# Editing a minibinder against phosphopantetheine adenylyltransferase

The target is phosphopantetheine adenylyltransferase from Planctomycetota.

Target sequence: MTLNSSHTDAGGLSHSIAVYTGSFDPVTLGHLHIIERASKLFDTLVVGIGINADKKSLFNPEERIELVQTISNHLPNVRVQTFDGLAVDFVRSLGAGVMVRGIRPLTDIAGEFTMMMANRQLDADIETVFLMADERFAHVSSSLLKQIAALSENDDHLAKFVPRPIIPSLRAKLAAPSV

Starting binder sequence: SMTRSEGIQFLRDRAEALLRGDNGQDDEAFADVLMFFGLTEDNARELVVDFKKHPELLREVVEQLEAQQ

In silico complex, binder last:
């Protein structure tokens, strides 16, 4: 191994700390799969739960933290916290140099990449790492989960897309009357 | 169903509205259009926040999408 020390000035950001942002409303098997893969690539992975003013959330921020912590507690280098505002500002506030984003297979990669890379103009010091979603989970959305729960009482149908520990909470939320 | 050209037109109209300071537009429709271009729900919702705070970035994205046609 060469001991050549490059002359790169050390910035303020660590590329051994990565941040994976999302709503996690709720956390899915697709999310968990990316969390697990990213946790193997970096010394620390922070799961950032966005709490921007979206009035349509199913779970409140404290509930979302608990759900993500429950399903990721076997990963010792994963931390979970909320943020509001721009994801790049959150990443920088942690001293992290990496954002992890999931992408779907078989999409318009040029268009998706163009949109996903827009935030590099906001903070060029933060690298974006794309992890391709497993195709089993590529189409999971909050609306799909609501449709499955409404059409099926069989928890095995939901368990294809969400970790089993969250299914009781998910069904309770979807059954609760909204005001 | 929406075409690629209609999706690009939606995004152009949204960028112009945001640049005028009109922030009252339907965020769900905005996210749905972003998902039409292949983004996951999480990525689309995150970008809605980013583009509303920095609509000049959305304008640049629209220009790039148009050049790819």
């Amino acid at each position: 191994m060469t001991l050549n020390s490059s002359h790169t000035d050390a910035g303020g950001l660590s590329h051994s700390i990565a941040v994976y942002t999302g709503s996690f409303d709720p956390v899915t098997l697709g999310h968990l799969h990316i969390i697990e893969r990213a946790s193997k690539l970096f010394d620390t992975l922070v799961v950032g739960i966005g709490i921007n003013a979206d009035k349509k959330s199913l779970f409140n921020p404290e509930e979302r933290i608990e759900l993500v912590q429950t399903i990721s507690n076997h990963l010792p280098n994963v931390r979970v916290q909320t943020f509001d505002g721009l994801a790049v500002d959150f990443v920088r506030s942690l001293g992290a140099g990496v954002m992890v984003r999931g992408i779907r297979p078989l999409t318009d990669i040029a268009g998706e990449f163009t949109m996903m890379m827009a935030n590099r103009q906001l903070d060029a010091d933060i690298e974006t790492v794309f992890l391709m979603a497993d195709e089993r989970f590529a189409h999971v959305s909050s609306s799909l989960l609501k449709q499955i729960a409404a059409l099926s009482e069989n928890d095995d149908h939901l368990a294809k897309f969400v970790p089993r520990p969250i299914i009781p909470s998910l069904r309770a939320k979807l059954a609760a009357p909204s005001v | 169903s929406m075409t690629r050209s209609e999706g690009i037109q939606f995004l152009r109209d949204r960028a112009e509205a945001l640049l005028r300071g009109d922030n009252g537009q339907d965020d769900e429709a905005f996210a749905d259009v972003l998902m039409f271009f292949g983004l996951t729900e999480d990525n689309a919702r995150e970008l809605v926040v980013d583009f509303k705070k920095h609509p000049e970035l959305l304008r640049e994205v629209v220009e790039q999408l148009e050049a790819q046609q």

All structures and outcomes here are computed rather than measured, so every statement about binding is a prediction.

1. V49T with F51T, both in binder helix 3, is disfavored by the calculation. Val49 packs on target Asn52, which Thr49 only grazes, and Thr51 loses the light touch of Phe51 on target Ala118. The more polar pair seems to loosen packing, and the starting design remains the running best.

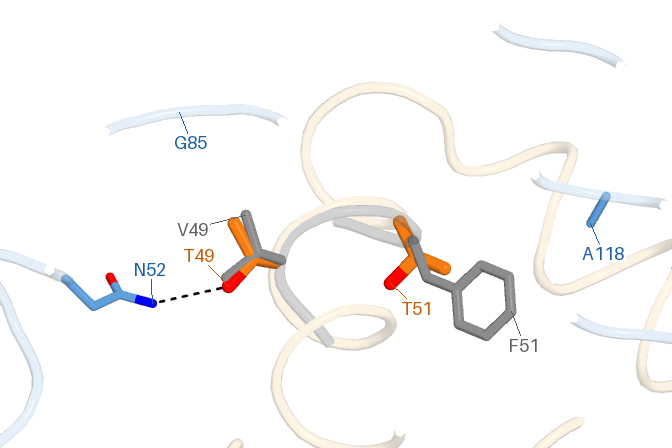
V49T and F51T near target Asn52, Gly85 and Ala118, with old side chains gray, new ones orange and target residues blue. Dashes in these pictures mark polar contacts in a single prediction; the text goes by what most predictions agree on, which may be fewer bonds.

2. L39E with K53I is strongly disfavored. Binder Leu39, in the loop before helix 3, packs on target Glu112, Met115 and Met116, while binder Lys53 rests on target Leu86. The variant has no reliable placement. A carboxylate beside that glutamate and those methionines is a plausible but unconfirmed cause.

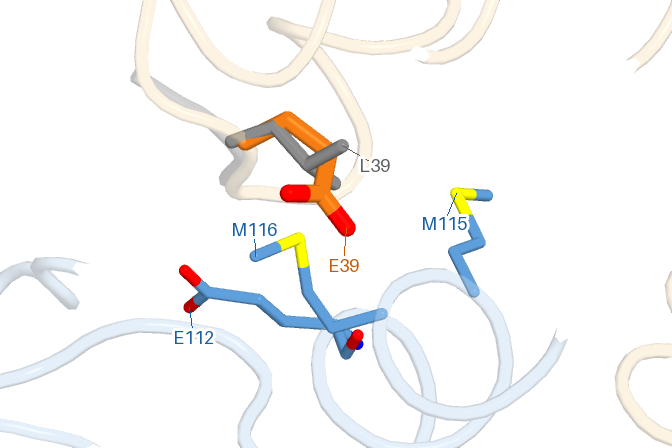
L39E laid onto the earlier pose, with target Glu112, Met115 and Met116.

3. The calculation disfavors F37E with L47V. Binder Phe37 and Leu47 both pack on target Met115. In a different pose, Glu37 hydrogen-bonds to target Thr107 and Val47 packs on target Phe113 and Met117. These contacts apparently do not replace the hydrophobic cover on the methionine.

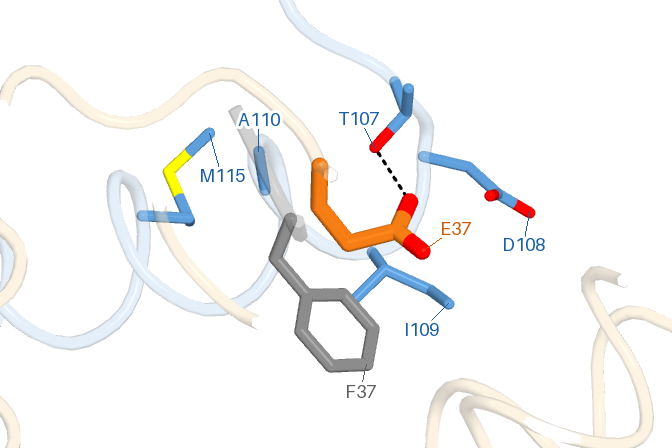
F37E with target Thr107, Asp108, Ile109, Ala110 and Met115.

4. G38Q with K53I is heavily disfavored. Binder Gly38 lies lightly against target Arg104, Thr107 and Glu112, and the variant cannot be placed with confidence. The loop may need glycine's small size, although K53I, shared with design 2, could account for both outcomes.

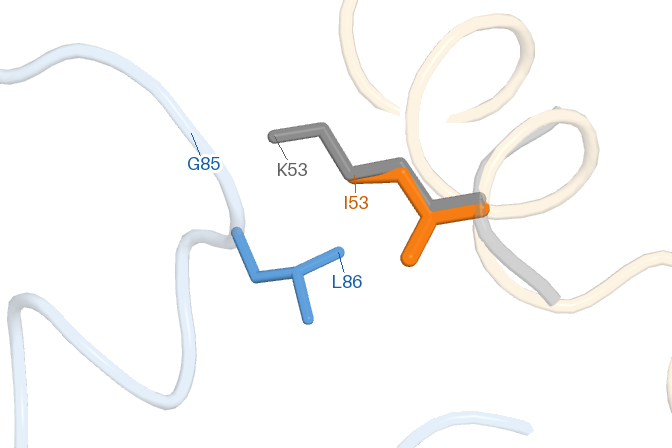
K53I laid onto the earlier pose, with target Gly85 and Leu86.

5. L39P with R45W is favored and becomes the running best. Binder Pro39 keeps the backbone hydrogen bond to target Arg104 and the packing on target Glu112 and Met115, while binder Leu47 takes over contact with target Met116. In helix 3, Trp45 trades the salt bridge of Arg45 with target Asp54 for packing on target Asn52 and Lys55. A stiffer loop and a broad aromatic face may both help.

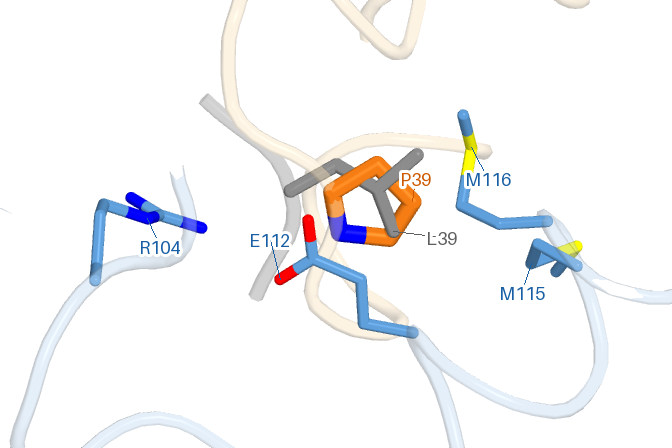
L39P with target Arg104, Glu112, Met115 and Met116.

6. D42N with L65D is disfavored by a wide margin. Binder Asp42 hydrogen-bonds to target His31 and the backbone of target Ser23. Asn42 keeps the histidine but otherwise bonds to target Tyr20 and Thr21. In helix 4, Leu65 packs on target Thr114, whereas Asp65 meets target Ile109. The pose shifts and binder Leu34 and Phe37 leave target Met115, which may outweigh new polar contacts elsewhere.

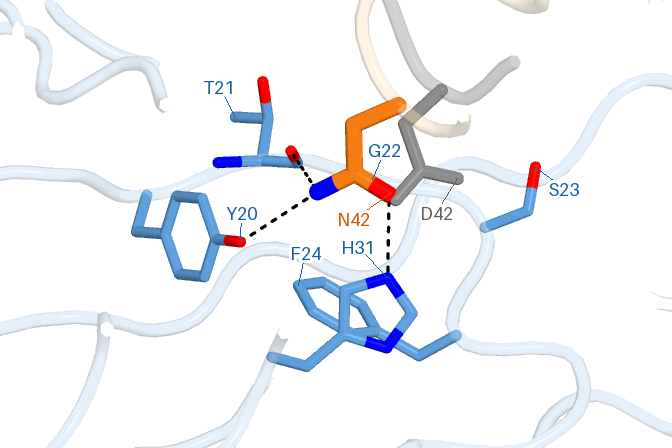
D42N with target Tyr20, Thr21, Gly22, Ser23, Phe24 and His31.

7. For P39Q with K52E, the calculation comes out unfavorable. Binder Gln39 still packs on target Met115 but loses target Arg104 and Glu112. Binder Lys52 forms a salt bridge with target Asp54, so Glu52 probably turns an attraction into a repulsion.

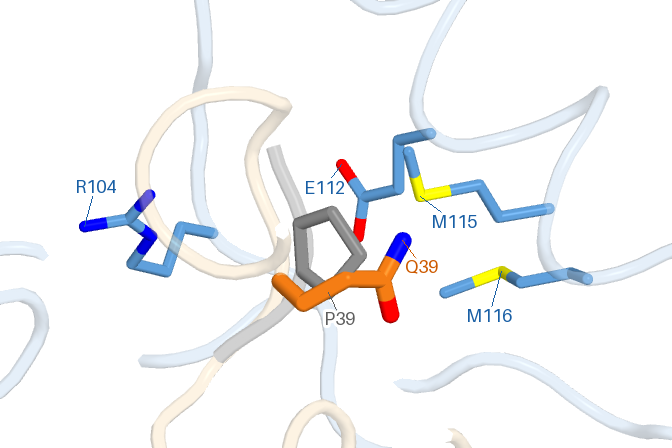
P39Q with target Arg104, Glu112, Met115 and Met116.

8. E41L with L57H is strongly disfavored. Binder Glu41, early in helix 3, hydrogen-bonds to target Ser142, whereas Leu41 contacts target Gly102 and Ala133. In helix 4, Leu57 packs on target Ala118, Gln121 and Leu122, but His57 finds no stable partner. Losing either the polar anchor or the hydrophobic packing could be costly.

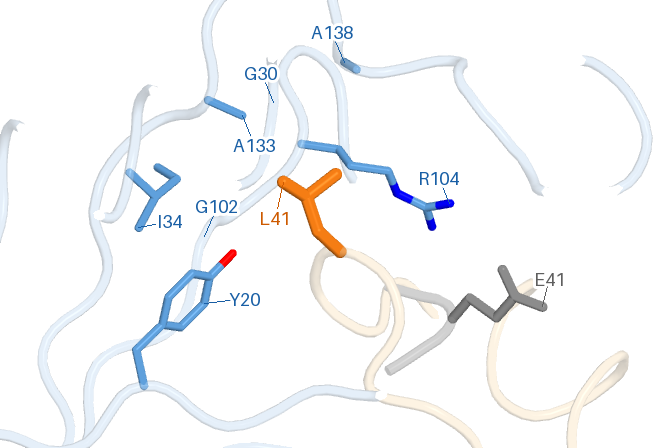
E41L, with the old binder laid onto the new pose, near target Tyr20, Gly30, Gly102 and Ala133.

9. The calculation heavily disfavors E46Q with L47G and finds no dependable pose. Binder Glu46 pairs with target Arg101, and binder Leu47 covers target Met115 and Met116. The edits remove both the charge and the hydrophobic side chain, and glycine may also weaken helix 3.

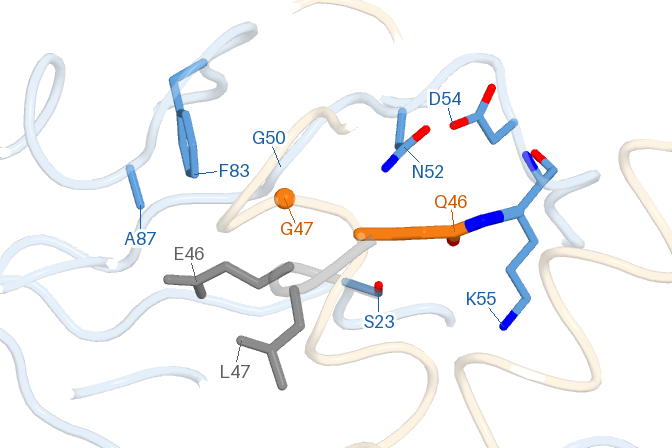
E46Q and L47G with target residues including Ser23, Asn52, Phe83 and Ala87.

10. F51P with K52M is also strongly disfavored, and its placement is uncertain. Binder Phe51 only brushes target Met115 and Ala118, so a proline distorting helix 3 is a likelier problem than lost packing. Binder Met52 also cannot form the salt bridge of Lys52 with target Asp54.

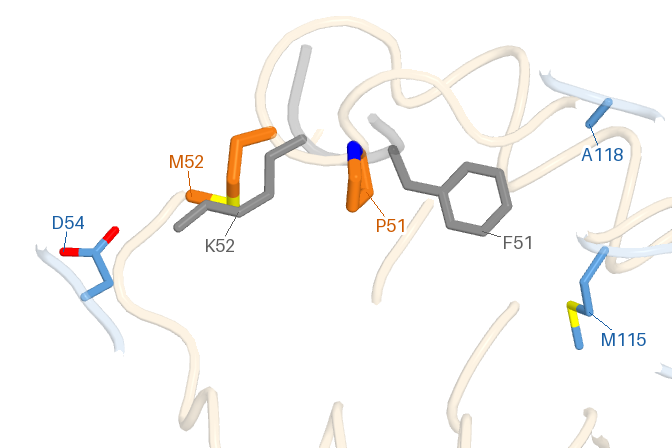
F51P and K52M laid onto the earlier pose, with target Asp54, Met115 and Ala118.

11. P39L with D42W is disfavored by a large margin, with no trustworthy pose. Binder Leu39 is accommodated in the starting design, which points toward Trp42. Its ring probably cannot fit where Asp42 sits against target Gly22 and bonds to target Ser23 and His31.

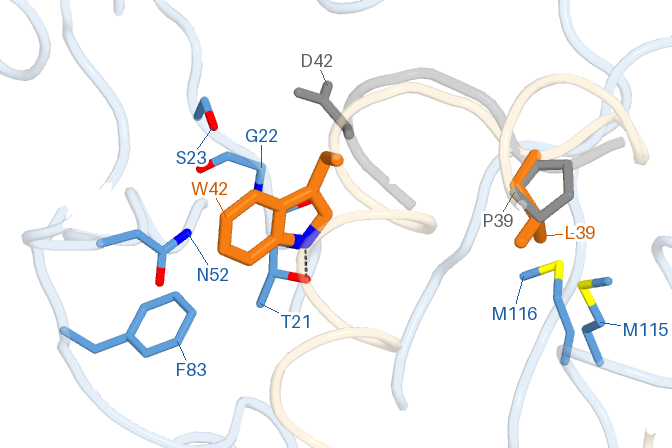
D42W and P39L with target residues including Gly22, Ser23, Met115 and Met116.

12. The calculation favors L47Y with E60Q, and both edits enter the running best. Binder Tyr47 keeps target Met115, gives up target Met116, and adds packing on target Asn119 and a hydrogen bond to target Glu112. A ring with a hydroxyl seems suited to this mixed surface. Binder Gln60 bonds to target Gln121 just as Glu60 does, so the contacts suggest, without proving, that tyrosine contributes more.

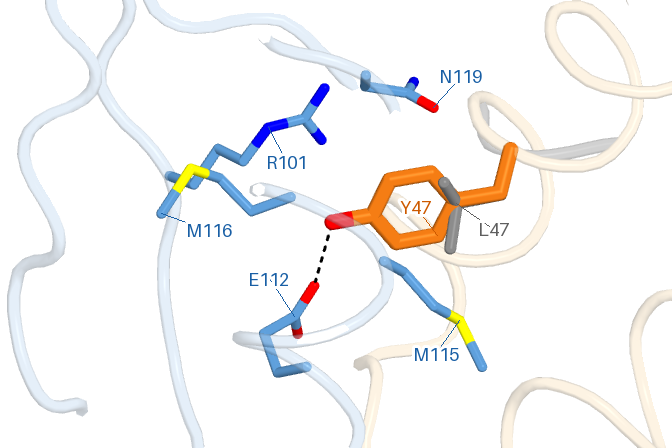
L47Y with target Arg101, Glu112, Met115, Met116 and Asn119.

13. E41T with Q60L is strongly disfavored, and the model cannot settle on a pose. Binder Thr41 may be too short to reach target Ser142 as Glu41 does, and the side chain of binder Leu60 cannot hydrogen-bond to target Gln121.

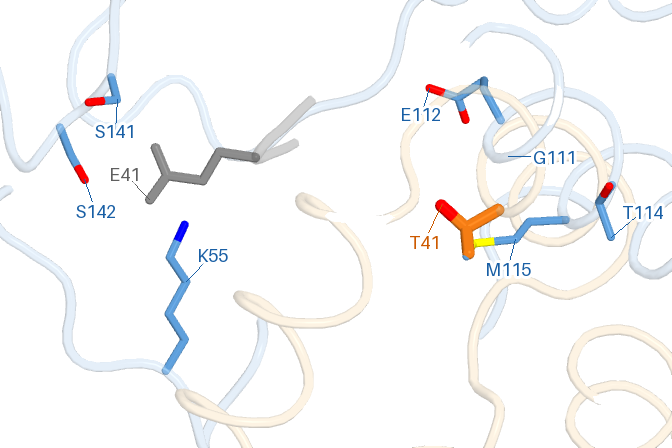
E41T laid onto the earlier pose, with target residues including Lys55, Ser141 and Ser142.

14. R4Y with Y47R is disfavored. In helix 1, binder Arg4 makes only marginal contact with target Asp108, and Tyr4 makes no lasting contact. Binder Arg47 keeps target Met115 but loses the bond to target Glu112 and brings positive charge close to target Arg101, a possible penalty.

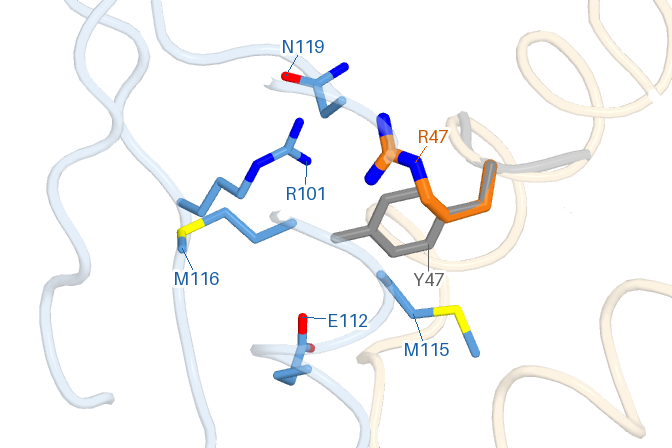
Y47R with target Arg101, Glu112, Met115, Met116 and Asn119.

15. The calculation disfavors N43H with V61L. Binder Asn43 hydrogen-bonds to target Arg101, Glu112 and the backbone of Gly102; of these bonds, His43 keeps only that to Glu112. Binder Leu61 adds target Thr114 to the packing of Val61 on target Met115, apparently too little to offset the thinner polar network.

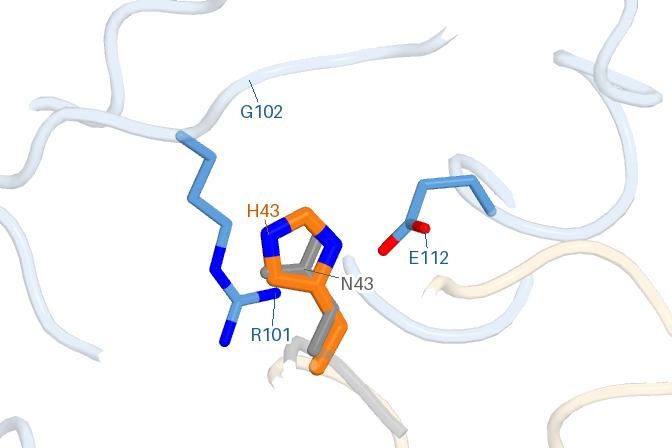
N43H with target Arg101, Gly102 and Glu112.

16. E41Y with Y47R is heavily disfavored. Binder Tyr41 leaves target Ser142 to pack on target Gly30, His31, Gly102 and Ala133. Binder Arg47 now forms a salt bridge with target Glu112, yet binder Phe37 and Pro39 lose target Met115. The larger setback than in design 14 suggests that Tyr41 adds a cost of its own.

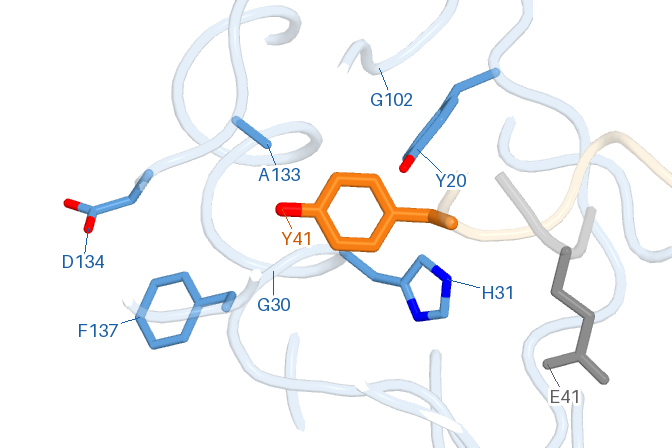
E41Y, with the old binder laid onto the new pose, near target Gly30, His31, Gly102 and Ala133.

17. E46D with D50M is favored and becomes the running best. Binder Asp46 keeps the salt bridge with target Arg101 and the hydrogen bond to target Thr21, losing a bond to target Gly22 but packing on target Ala87. Binder Met50 gives up target Leu86 and the hydrogen bond of Asp50 to target Asn119, and packs across target Ala118, Asn119 and Leu122. A nonpolar chain plausibly suits this patch, though the two edits are not separated.

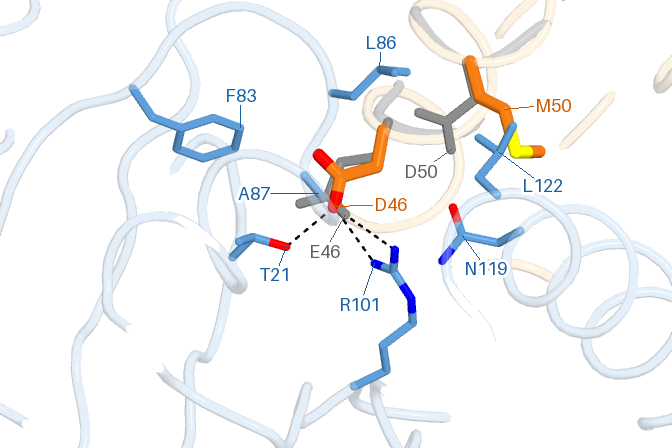
E46D and D50M with target Thr21, Phe83, Leu86, Ala87, Arg101, Asn119 and Leu122.

Design 17 is the best overall, carrying L39P, R45W, E46D, L47Y, D50M and E60Q. Its modeled interface is confident, and the calculation strongly favors it over the start.

Final binder sequence: SMTRSEGIQFLRDRAEALLRGDNGQDDEAFADVLMFFGPTEDNAWDYVVMFKKHPELLRQVVEQLEAQQ

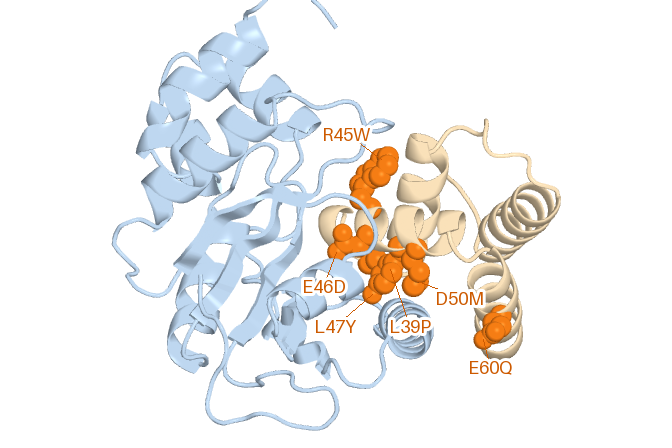
The final complex, with the target pale blue, the binder pale orange and side chains that differ from the start as orange spheres.

Because the edits come in pairs, preferences at single positions are inferences. The predictions favor a binder whose helix 3 supplies compact polar anchors: Asp42 for target Ser23 and His31, Asn43 for target Arg101, Gly102 and Glu112, and an acid at 46 for target Arg101. Binder Glu41 and Lys52 complement target Lys55 and Asp54 in the final model, with binder Trp45 lying on target Asn52 and Lys55.

The target helix around Met115 calls for mostly nonpolar cover. Binder Leu34, Pro39, Tyr47 and Phe51 meet that methionine, with the tyrosine also bonding to target Glu112. Binder Met50 and Leu57 cover target Ala118 and Leu122, and binder Gln60 bonds to target Gln121.

The predictions argue against designs that replace binder Glu41 or Asp42, put glycine or proline within helix 3, or place like charges beside target Asp54 or Arg101 through binder positions 52 or 47. Designs with Glu or Gln at binder position 39, or Ile at 53, are also disfavored.